Researcher: The target is a head-tail connector protein from Beijerinckiaceae, possibly just one domain of it, and the binder is a nanobody. Both are numbered sequentially along the chains shown.
Target sequence: MTDYIDLADLKAHLNIIGNDDDELLNSKISAASEWIDTWILPLDPLLPVPNPLREAVRKLAADFYEHRESSNNEATIETQFDVFILLLPYREFEF
Starting nanobody, the first incumbent: QVQLQESGGGLVQAGGSLRLSCAKSGRNFRILAMGWFRQAPGKEREFVAAINWVGGITNYADSVKGRFTILRDKGMNTAYLQMNSLEPEDTAVYYCAAELFDLRTGGPESFWGQGTQVTVSS

Predicted starting complex, target first:
């Protein structure tokens, strides 16, 4: 499994300076990356992760982190839809 | 509940044009992609055209490239298939298909229209 962004990327996105939540943040990156992997075609492991997929992980992981107390560590449906839109170029149409 | 409301089929002379429409209804779904498939008697259903809803990226079967155009009107939740230079081999039942995002479950689902007959006479 490939992490699509690193911890520093997510911390910068969330404007987090300290290290107290590093393990939690990493777990959210992994969860977001795994969720995204269920919806896209396999990526070429020899190529860099495309920027739209990095943004998708960033958005989803941030939502997991910010809403963990109010929503049982699940992203909002609106965030999931916005993320899914970023995935569309990496899917075949499934009719 | 979701419906794909199809219209625009019929009988047309070879060389003529038709425009098919497919309108999505239902509040709990957002469109991810729409497209058309067609099935002639005794043949397997084949892909015709599809459009990515947000980016507008289109794909066409080789047999229709240059003659058919898929368009969407995001405000009306409607896709259109403009069919020009029609040939007798285009005669088929055309099925609208959609991939919709279910806002209640958080995932995609596929839906199909009932089909509309297109008949091209020589």
């Amino acid at each position: 499994m490939t992490d699509y962004i690193d911890l520093a990327d997510l911390k910068a996105h969330l404007n987090i300076i300290g290290n107290d939540d590093d393990e939690l943040l990493n777990s959210k990156i992994s969860a977001a990356s795994e969720w995204i992997d269920t919806w896209i075609l396999p990526l070429d492991p020899l190529l860099p992760v495309p920027n739209p997929l990095r943004e998708a992980v960033r958005k989803l992981a941030a939502d997991f982190y910010e809403h963990r107390e109010s929503s049982n560590n699940e992203a909002t449906i609106e965030t999931q839809f916005d993320v899914f839109i970023l995935l569309l170029p990496y899917r075949e149409f499934e009719f | 509940q979701v419906q794909l409301q199809e219209s625009g089929g019929g009988l047309v002379q070879a060389g003529g044009s038709l425009r098919l429409s497919c309108a999505k209804s239902g509040r709990n779904f957002r469109i991810l992609a729409m497209g058309w498939f067609r099935q002639a008697p005794g043949k397997e259903r084949e892909f015709v055209a599809a459009i990515n809803w947000v980016g507008g990226i289109t794909n066409y079967a080789d047999s229709v490239k240059g003659r058919f155009t898929i368009l969407r009107d995001k405000g009306m939740n409607t896709a259109y298939l403009q069919m020009n230079s029609l040939e007798p081999e285009d005669t088929a039942v055309y099925y609208c298909a959609a991939e919709l995002f279910d806002l209640r479950t958080g995932g995609p689902e596929s839906f199909w229209g009932q089909g509309t007959q297109v008949t091209v006479s020589s």
Everything discussed here, structures and outcomes alike, is a computational prediction; no assay stands behind any of it. The first step is Leu103Arg, in CDR3. Leu103 rests against the target's Ile77. When you have a moment, I would like to know how this variant compares with the incumbent in its affinity for the target.

Modeller: It is predicted to match the incumbent closely, so the incumbent stays. Arg103 only grazes Ile77, while the binder's neighbouring Phe101 picks up a contact with that same residue. Leu103 has just one modest greasy contact to lose, which may be why the swap costs so little.

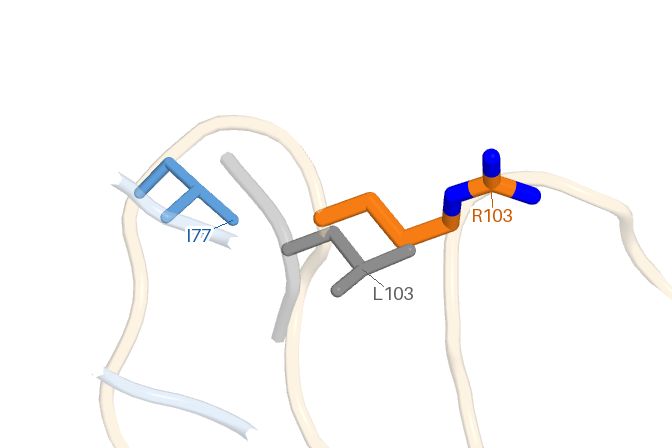
Leu103Arg in close-up beside the target's Ile77, with the old side chain in gray, the new one in orange and the target in blue. The close-ups each come from a single predicted structure, whose polar contacts are dashed; the description keeps to bonds found in a majority of the models.

Researcher: Same position, different chemistry: Leu103Ile, again starting from a leucine that touches the target's Ile77. Characterise the binding outcome.

Modeller: Predicted binding is unchanged, and the substitution is not carried forward. Ile103 makes a lighter contact with Ile77 than leucine does. The two side chains are equally greasy and nearly the same size, so a small difference is plausible.

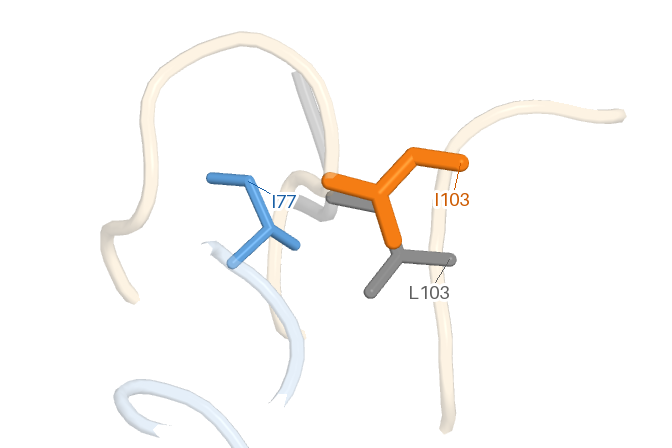
Leu103Ile in close-up beside the target's Ile77.

Researcher: Next is Asn52Tyr in CDR2. Asn52 lies against the target's Leu88 and Phe93. Classify the effect on interface affinity: enhancing, neutral, or detrimental?

Modeller: Neutral, by prediction, and the incumbent keeps its asparagine. Tyr52 touches the same two residues, Leu88 and Phe93. The larger aromatic ring reaches no new partner in the model, which fits the lack of change.

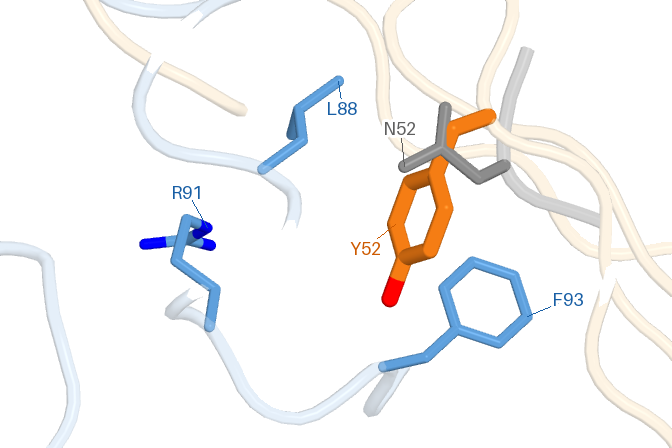
Asn52Tyr in close-up with the target's Leu88, Arg91 and Phe93.

Researcher: Now Ala33Thr in CDR1. Ala33 contacts two phenylalanines near the target's C-terminal end, Phe93 and Phe95. Should I prioritize this one when choosing which binders to make?

Modeller: Yes, on the predictions: binding is expected to rise, and Ala33Thr becomes the new incumbent. The contacts do not explain why. Thr33 keeps Phe93 but loses Phe95, and elsewhere the binder's Ser110 gives up its hydrogen bond to the backbone of the target's Glu94. On paper that is a loss, so the gain is best taken as an unexplained prediction.

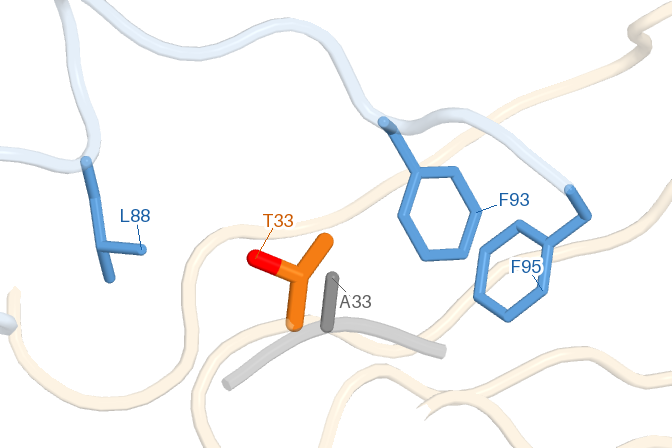
Ala33Thr in close-up with the target's Leu88, Phe93 and Phe95.

Researcher: With Thr33 in place, we return to CDR3 for Leu103Met. In this incumbent, Leu103 has only a faint contact with the target's Ile77. Classify the variant as affinity-enhancing, affinity-reducing, or neutral toward the target.

Modeller: Affinity-enhancing, as modelled, so Met103 joins Thr33 in the incumbent. The methionine settles firmly against Ile77 and also reaches the target's Phe81. A likely reason is that its long, flexible, nonpolar side chain covers more of this greasy surface than leucine can.

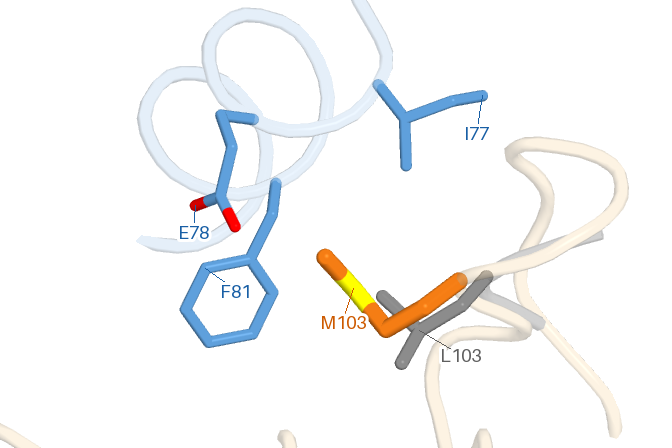
Leu103Met in close-up with the target's Ile77, Glu78 and Phe81.

Researcher: One residue along is Arg104His. Arg104 sits at the margin, with no more than a slight contact to the target's Ile77. What is this substitution likely to do to binding?

Modeller: Likely nothing, according to the predictions, and Arg104 stays. His104 has the same slight contact with Ile77. A side chain that engages the target so little before and after probably has little influence here.

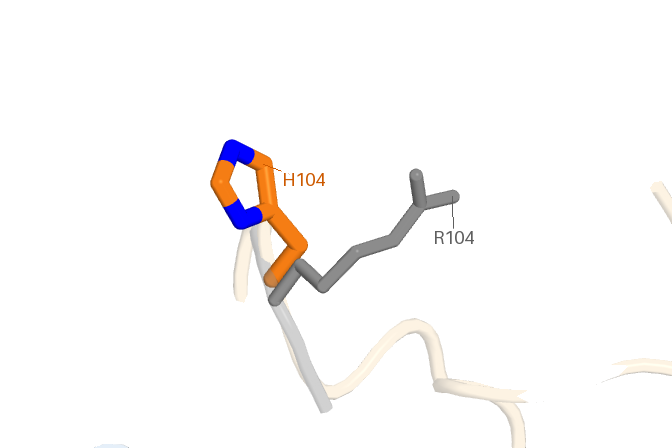
Arg104His in close-up, with no target residue near enough to be drawn.

Researcher: Then Ser110Asp, late in CDR3. Ser110 rests on the target's Phe95. How does the variant compare with the incumbent in affinity?

Modeller: The two are predicted to be about equal, so the incumbent is unchanged. Asp110 touches Phe95 more lightly and comes near the target's Glu94. An acid beside another acid offers no obvious attraction, so the absence of a gain is unsurprising; the contacts do not show what offsets the weaker touch on Phe95.

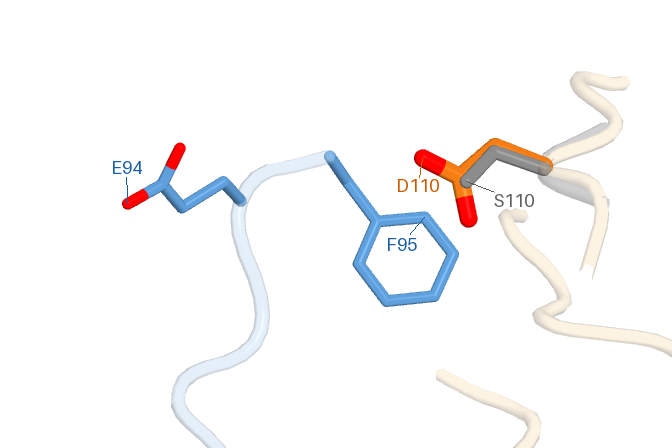
Ser110Asp in close-up with the target's Glu94 and Phe95.

Researcher: Back to CDR1 for Arg30Phe. Arg30 forms a salt bridge with the target's Glu78 and also lies against Phe81. Characterise the binding outcome.

Modeller: Impaired binding, by prediction, and Arg30 is retained. Phe30 keeps the contact with Phe81 but cannot pair with Glu78, having no charge. Around it, the binder's Phe101 gains Ile77 while its Leu32 loses Phe84. The lost charge pairing is the likeliest reason for the decline.

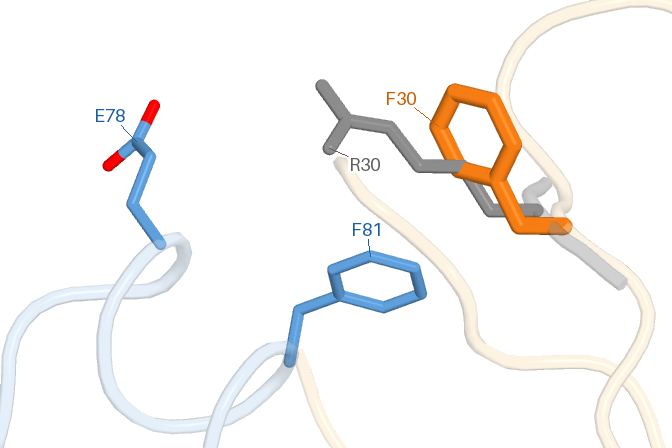
Arg30Phe in close-up with the target's Glu78 and Phe81.

Researcher: Phe101Leu comes next. Phe101, in CDR3, touches three target residues: Gln80, Phe81 and Phe84. Is the effect on interface affinity enhancing, neutral, or detrimental?

Modeller: Detrimental, the predictions say, so Phe101 remains. Leu101 still meets Phe81 and Phe84 but no longer Gln80. Leucine is smaller and lacks the aromatic ring, which probably makes it a poorer match for a surface rich in phenylalanine.

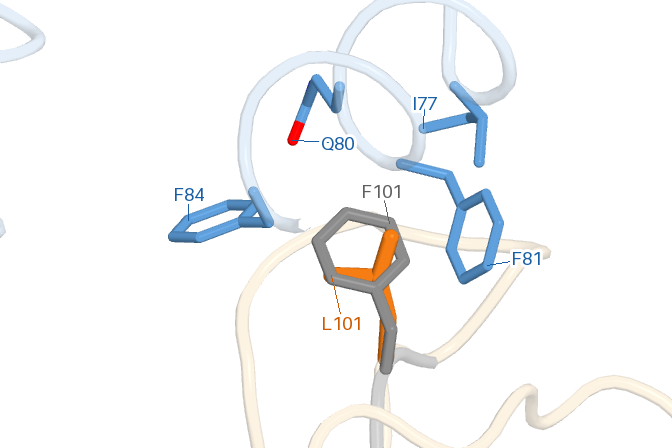
Phe101Leu in close-up with the target's Ile77, Gln80, Phe81 and Phe84.

Researcher: The same substitution returns with a partner: Ala50Leu + Phe101Leu. Ala50, in CDR2, touches the target's Phe93, and Phe101 has the three contacts just described. Should I prioritize the pair when choosing which binders to make?

Modeller: No, deprioritize it; binding is predicted to fall, and neither substitution is kept. Leu50 still touches Phe93, and this time Leu101 holds all three of its partners, though the binder's Phe47 loses Phe93. Since Phe101Leu is also unfavourable alone, the missing aromatic ring may again be to blame. The effect of Ala50Leu cannot be separated out.

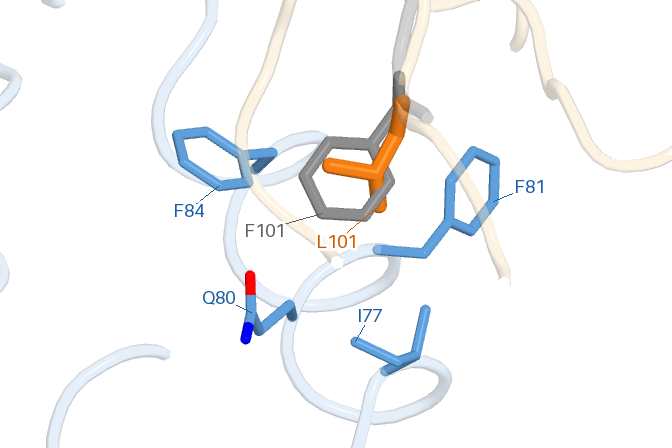
Phe101Leu, from the paired variant, in close-up with the target's Ile77, Gln80, Phe81 and Phe84.

Researcher: Another pair: Asn52Asp + Met103Arg. Asn52 rests on the target's Leu88, and Met103 on Ile77 and Phe81. Would you classify the variant as affinity-enhancing, affinity-reducing, or neutral toward the target?

Modeller: Affinity-reducing, as computed, so the incumbent keeps both of its residues. Asp52 still contacts Leu88, but Arg103 loses Phe81 and merely brushes Ile77, even as the binder's Phe101 gains Ile77. Giving up methionine's greasy contacts is a plausible cause, but this step does not tell us how much either substitution contributes.

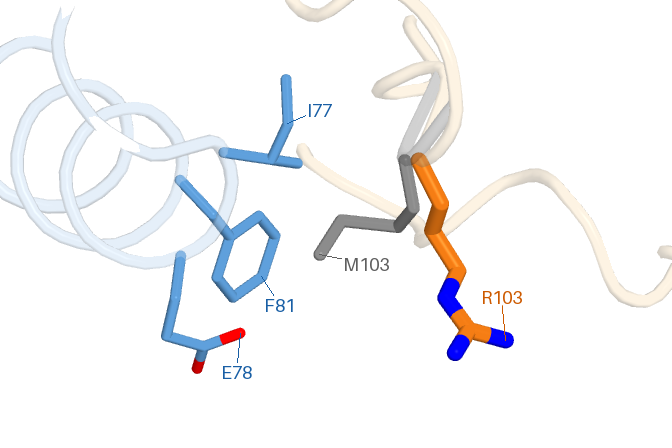
Met103Arg, from the paired variant, in close-up with the target's Ile77, Glu78 and Phe81.

Researcher: Then a single change at that position, Met103Lys, with methionine again starting on the target's Ile77 and Phe81. What is it likely to do to binding?

Modeller: Likely diminish it, in the predictions, and Met103 stays. Lys103 leaves Phe81 and keeps only a trace of contact with Ile77. The binder's Phe101 again picks up Ile77, evidently without making up the difference. A charged side chain is probably a poor substitute for a nonpolar one against this greasy pair.

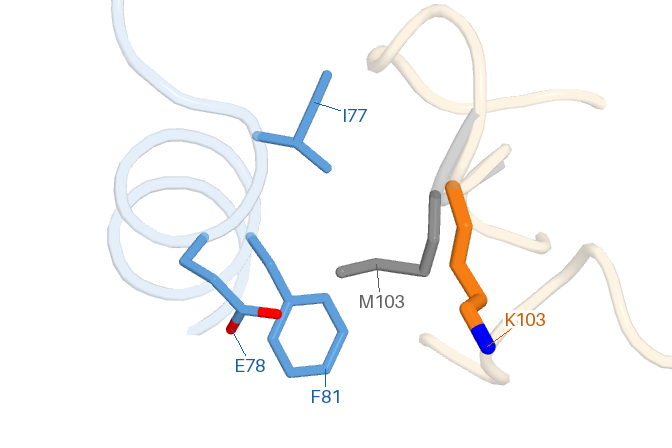
Met103Lys in close-up with the target's Ile77, Glu78 and Phe81.

Researcher: Now Gly106Trp, also in CDR3. Gly106 makes only faint contact with the target's Ile77 and Gln80. When you have a moment, how does this variant compare with the incumbent in affinity?

Modeller: It falls far short of the incumbent in the predictions, and Gly106 is kept. The model does not place Trp106 reliably enough for its contacts to be read. One possible reason is sheer size: glycine has no side chain, and the largest one of all may not fit there.

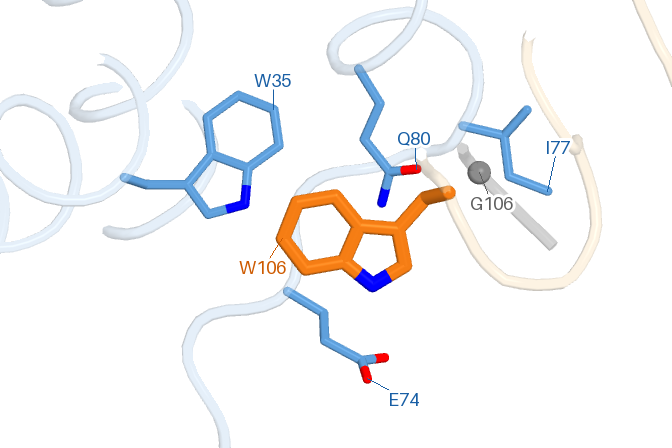
Gly106Trp in close-up with the target's Trp35, Glu74, Ile77 and Gln80.

Researcher: Next, Met103Leu + Ser110Asp. Met103 covers the target's Ile77 and Phe81, and Ser110 touches Phe95. Characterise the binding outcome.

Modeller: Impaired binding is predicted, so neither substitution is adopted. Leu103 drops Phe81 and has only a weak hold on Ile77, while Asp110 still rests on Phe95. Ser110Asp is neutral by itself in this same incumbent, and Met103Leu simply reverses an earlier gain. The shorter side chain at 103 is therefore the likelier source of the loss.

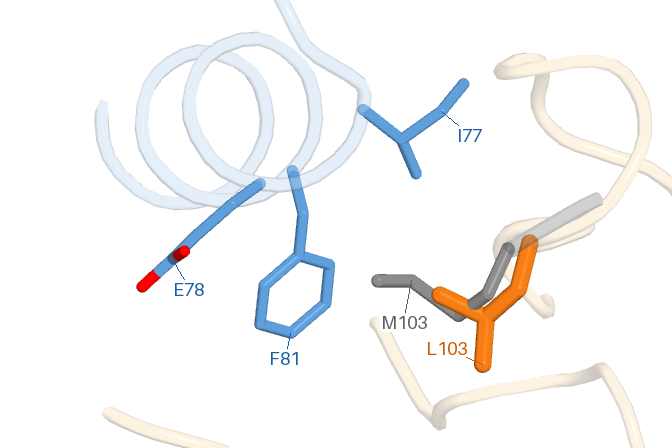
Met103Leu, from the paired variant, in close-up with the target's Ile77, Glu78 and Phe81.

Researcher: Two CDR2 substitutions together: Asn52Arg + Asn59Leu. Asn52 lies against the target's Leu88, and Asn59 has no lasting contact with the target. Is the combined effect on interface affinity enhancing, neutral, or detrimental?

Modeller: Enhancing, by prediction, and both enter the incumbent. Arg52 hydrogen-bonds to the backbone of the target's Leu88, Arg91 and Glu92 and also touches Leu88 and Phe93. Leu59 lands on Phe93. The binder's Thr33 and Ala50 gain Phe95, though Leu32 loses Phe81, Phe37 and Phe47 lose Phe93, and Glu99 ends up near the like-charged Glu94. The new polar and greasy contacts plausibly outweigh those costs, but the two substitutions are not tested apart, so the credit is shared.

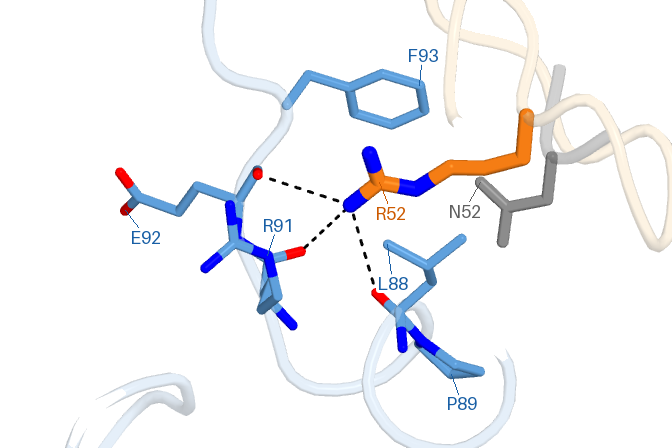
Asn52Arg, from the paired variant, in close-up with the target's Leu88, Pro89, Arg91, Glu92 and Phe93.

Researcher: Then Phe101Asp, where the phenylalanine sits against the target's Gln80, Phe81 and Phe84. Should I prioritize it when choosing which binders to make?

Modeller: No, deprioritize it; predicted binding falls by a large margin, and Phe101 stays. The model gives no dependable placement for Asp101, so there are no new contacts to interpret. A small, charged side chain in place of a greasy aromatic one is a likely reason, given the phenylalanines it would face.

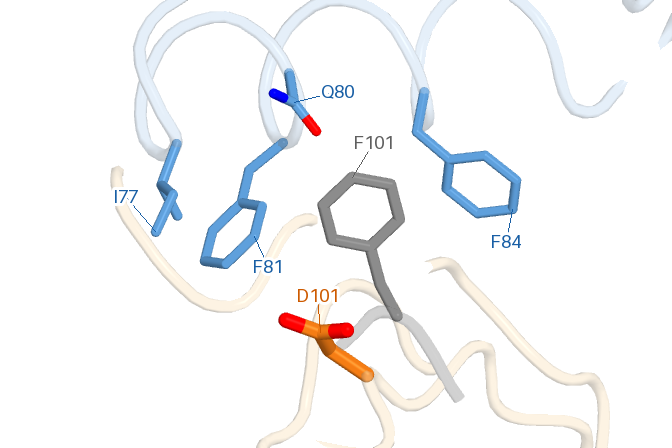
Phe101Asp in close-up with the target's Ile77, Gln80, Phe81 and Phe84.

Researcher: And Ala50Trp, in CDR2. Ala50 now touches both Phe93 and Phe95 of the target. Classify this variant as affinity-enhancing, affinity-reducing, or neutral toward the target.

Modeller: Affinity-reducing, again as a prediction, so Ala50 is retained. Trp50 keeps Phe93 but loses Phe95, and the binder's Arg52 loses its hydrogen bonds to the backbone of Arg91 and Glu92. The nearby Glu99 also moves out of range of Glu94, which does not rescue the result. The bulk of tryptophan probably disturbs its neighbours more than its extra surface helps.

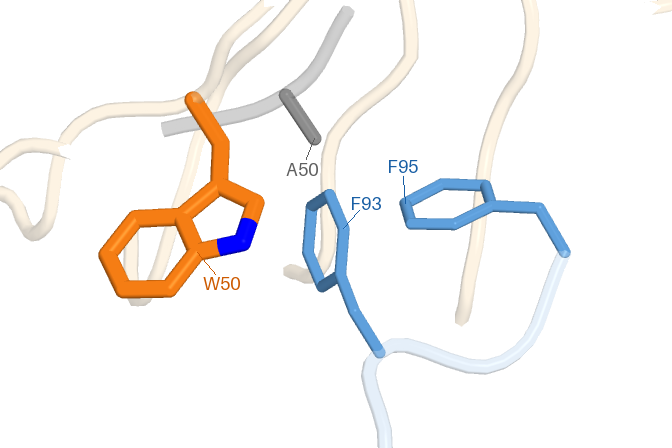
Ala50Trp in close-up with the target's Phe93 and Phe95.

Researcher: That completes the steps. Which design stands as the overall best?

Modeller: The incumbent carrying Ala33Thr + Asn52Arg + Asn59Leu + Leu103Met. It is predicted to bind far better than the starting nanobody, although its modelled interface earns only moderate confidence.
Final sequence: QVQLQESGGGLVQAGGSLRLSCAKSGRNFRILTMGWFRQAPGKEREFVAAIRWVGGITLYADSVKGRFTILRDKGMNTAYLQMNSLEPEDTAVYYCAAELFDMRTGGPESFWGQGTQVTVSS

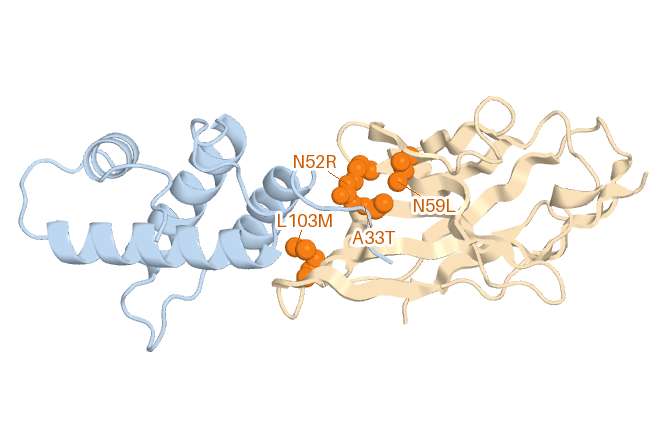
The whole final complex, with the target in pale blue, the binder in pale orange and the side chains that differ from the start shown as orange spheres.

Researcher: What, then, does this target want from a binder?

Modeller: The predictions favor a greasy, partly aromatic surface with a few well-placed polar groups. At the target's helical patch, position 101 carries much of the interface and favors phenylalanine: leucine is worse and aspartate far worse. Position 103 favors methionine, which spans Ile77 and Phe81. Leucine, isoleucine and arginine look interchangeable there in the starting design, but once methionine is in place, lysine is a step down, and the pairs that bring in arginine or leucine are too.

Beside that patch, position 30 favors arginine, whose positive charge can pair with the target's Glu78; phenylalanine keeps the greasy contact but loses the pairing.

Researcher: And toward the target's C-terminal end?

Modeller: There the target offers exposed backbone and two phenylalanines, Phe93 and Phe95. Arginine at 52 suits the backbone and leucine at 59 suits Phe93, though their benefit is predicted only for the pair. Tyrosine at 52 brings no gain. Threonine is favored over alanine at 33, for reasons the contacts leave open. Position 50 favors a small residue: tryptophan is unfavourable, and leucine is tested only alongside a harmful partner.

The main things to avoid are a charge at 101, a bulky residue at 106 and crowding at 50. Positions 104 and 110 look more forgiving, since histidine at the first and aspartate at the second change little, so they are weaker places to look for gains.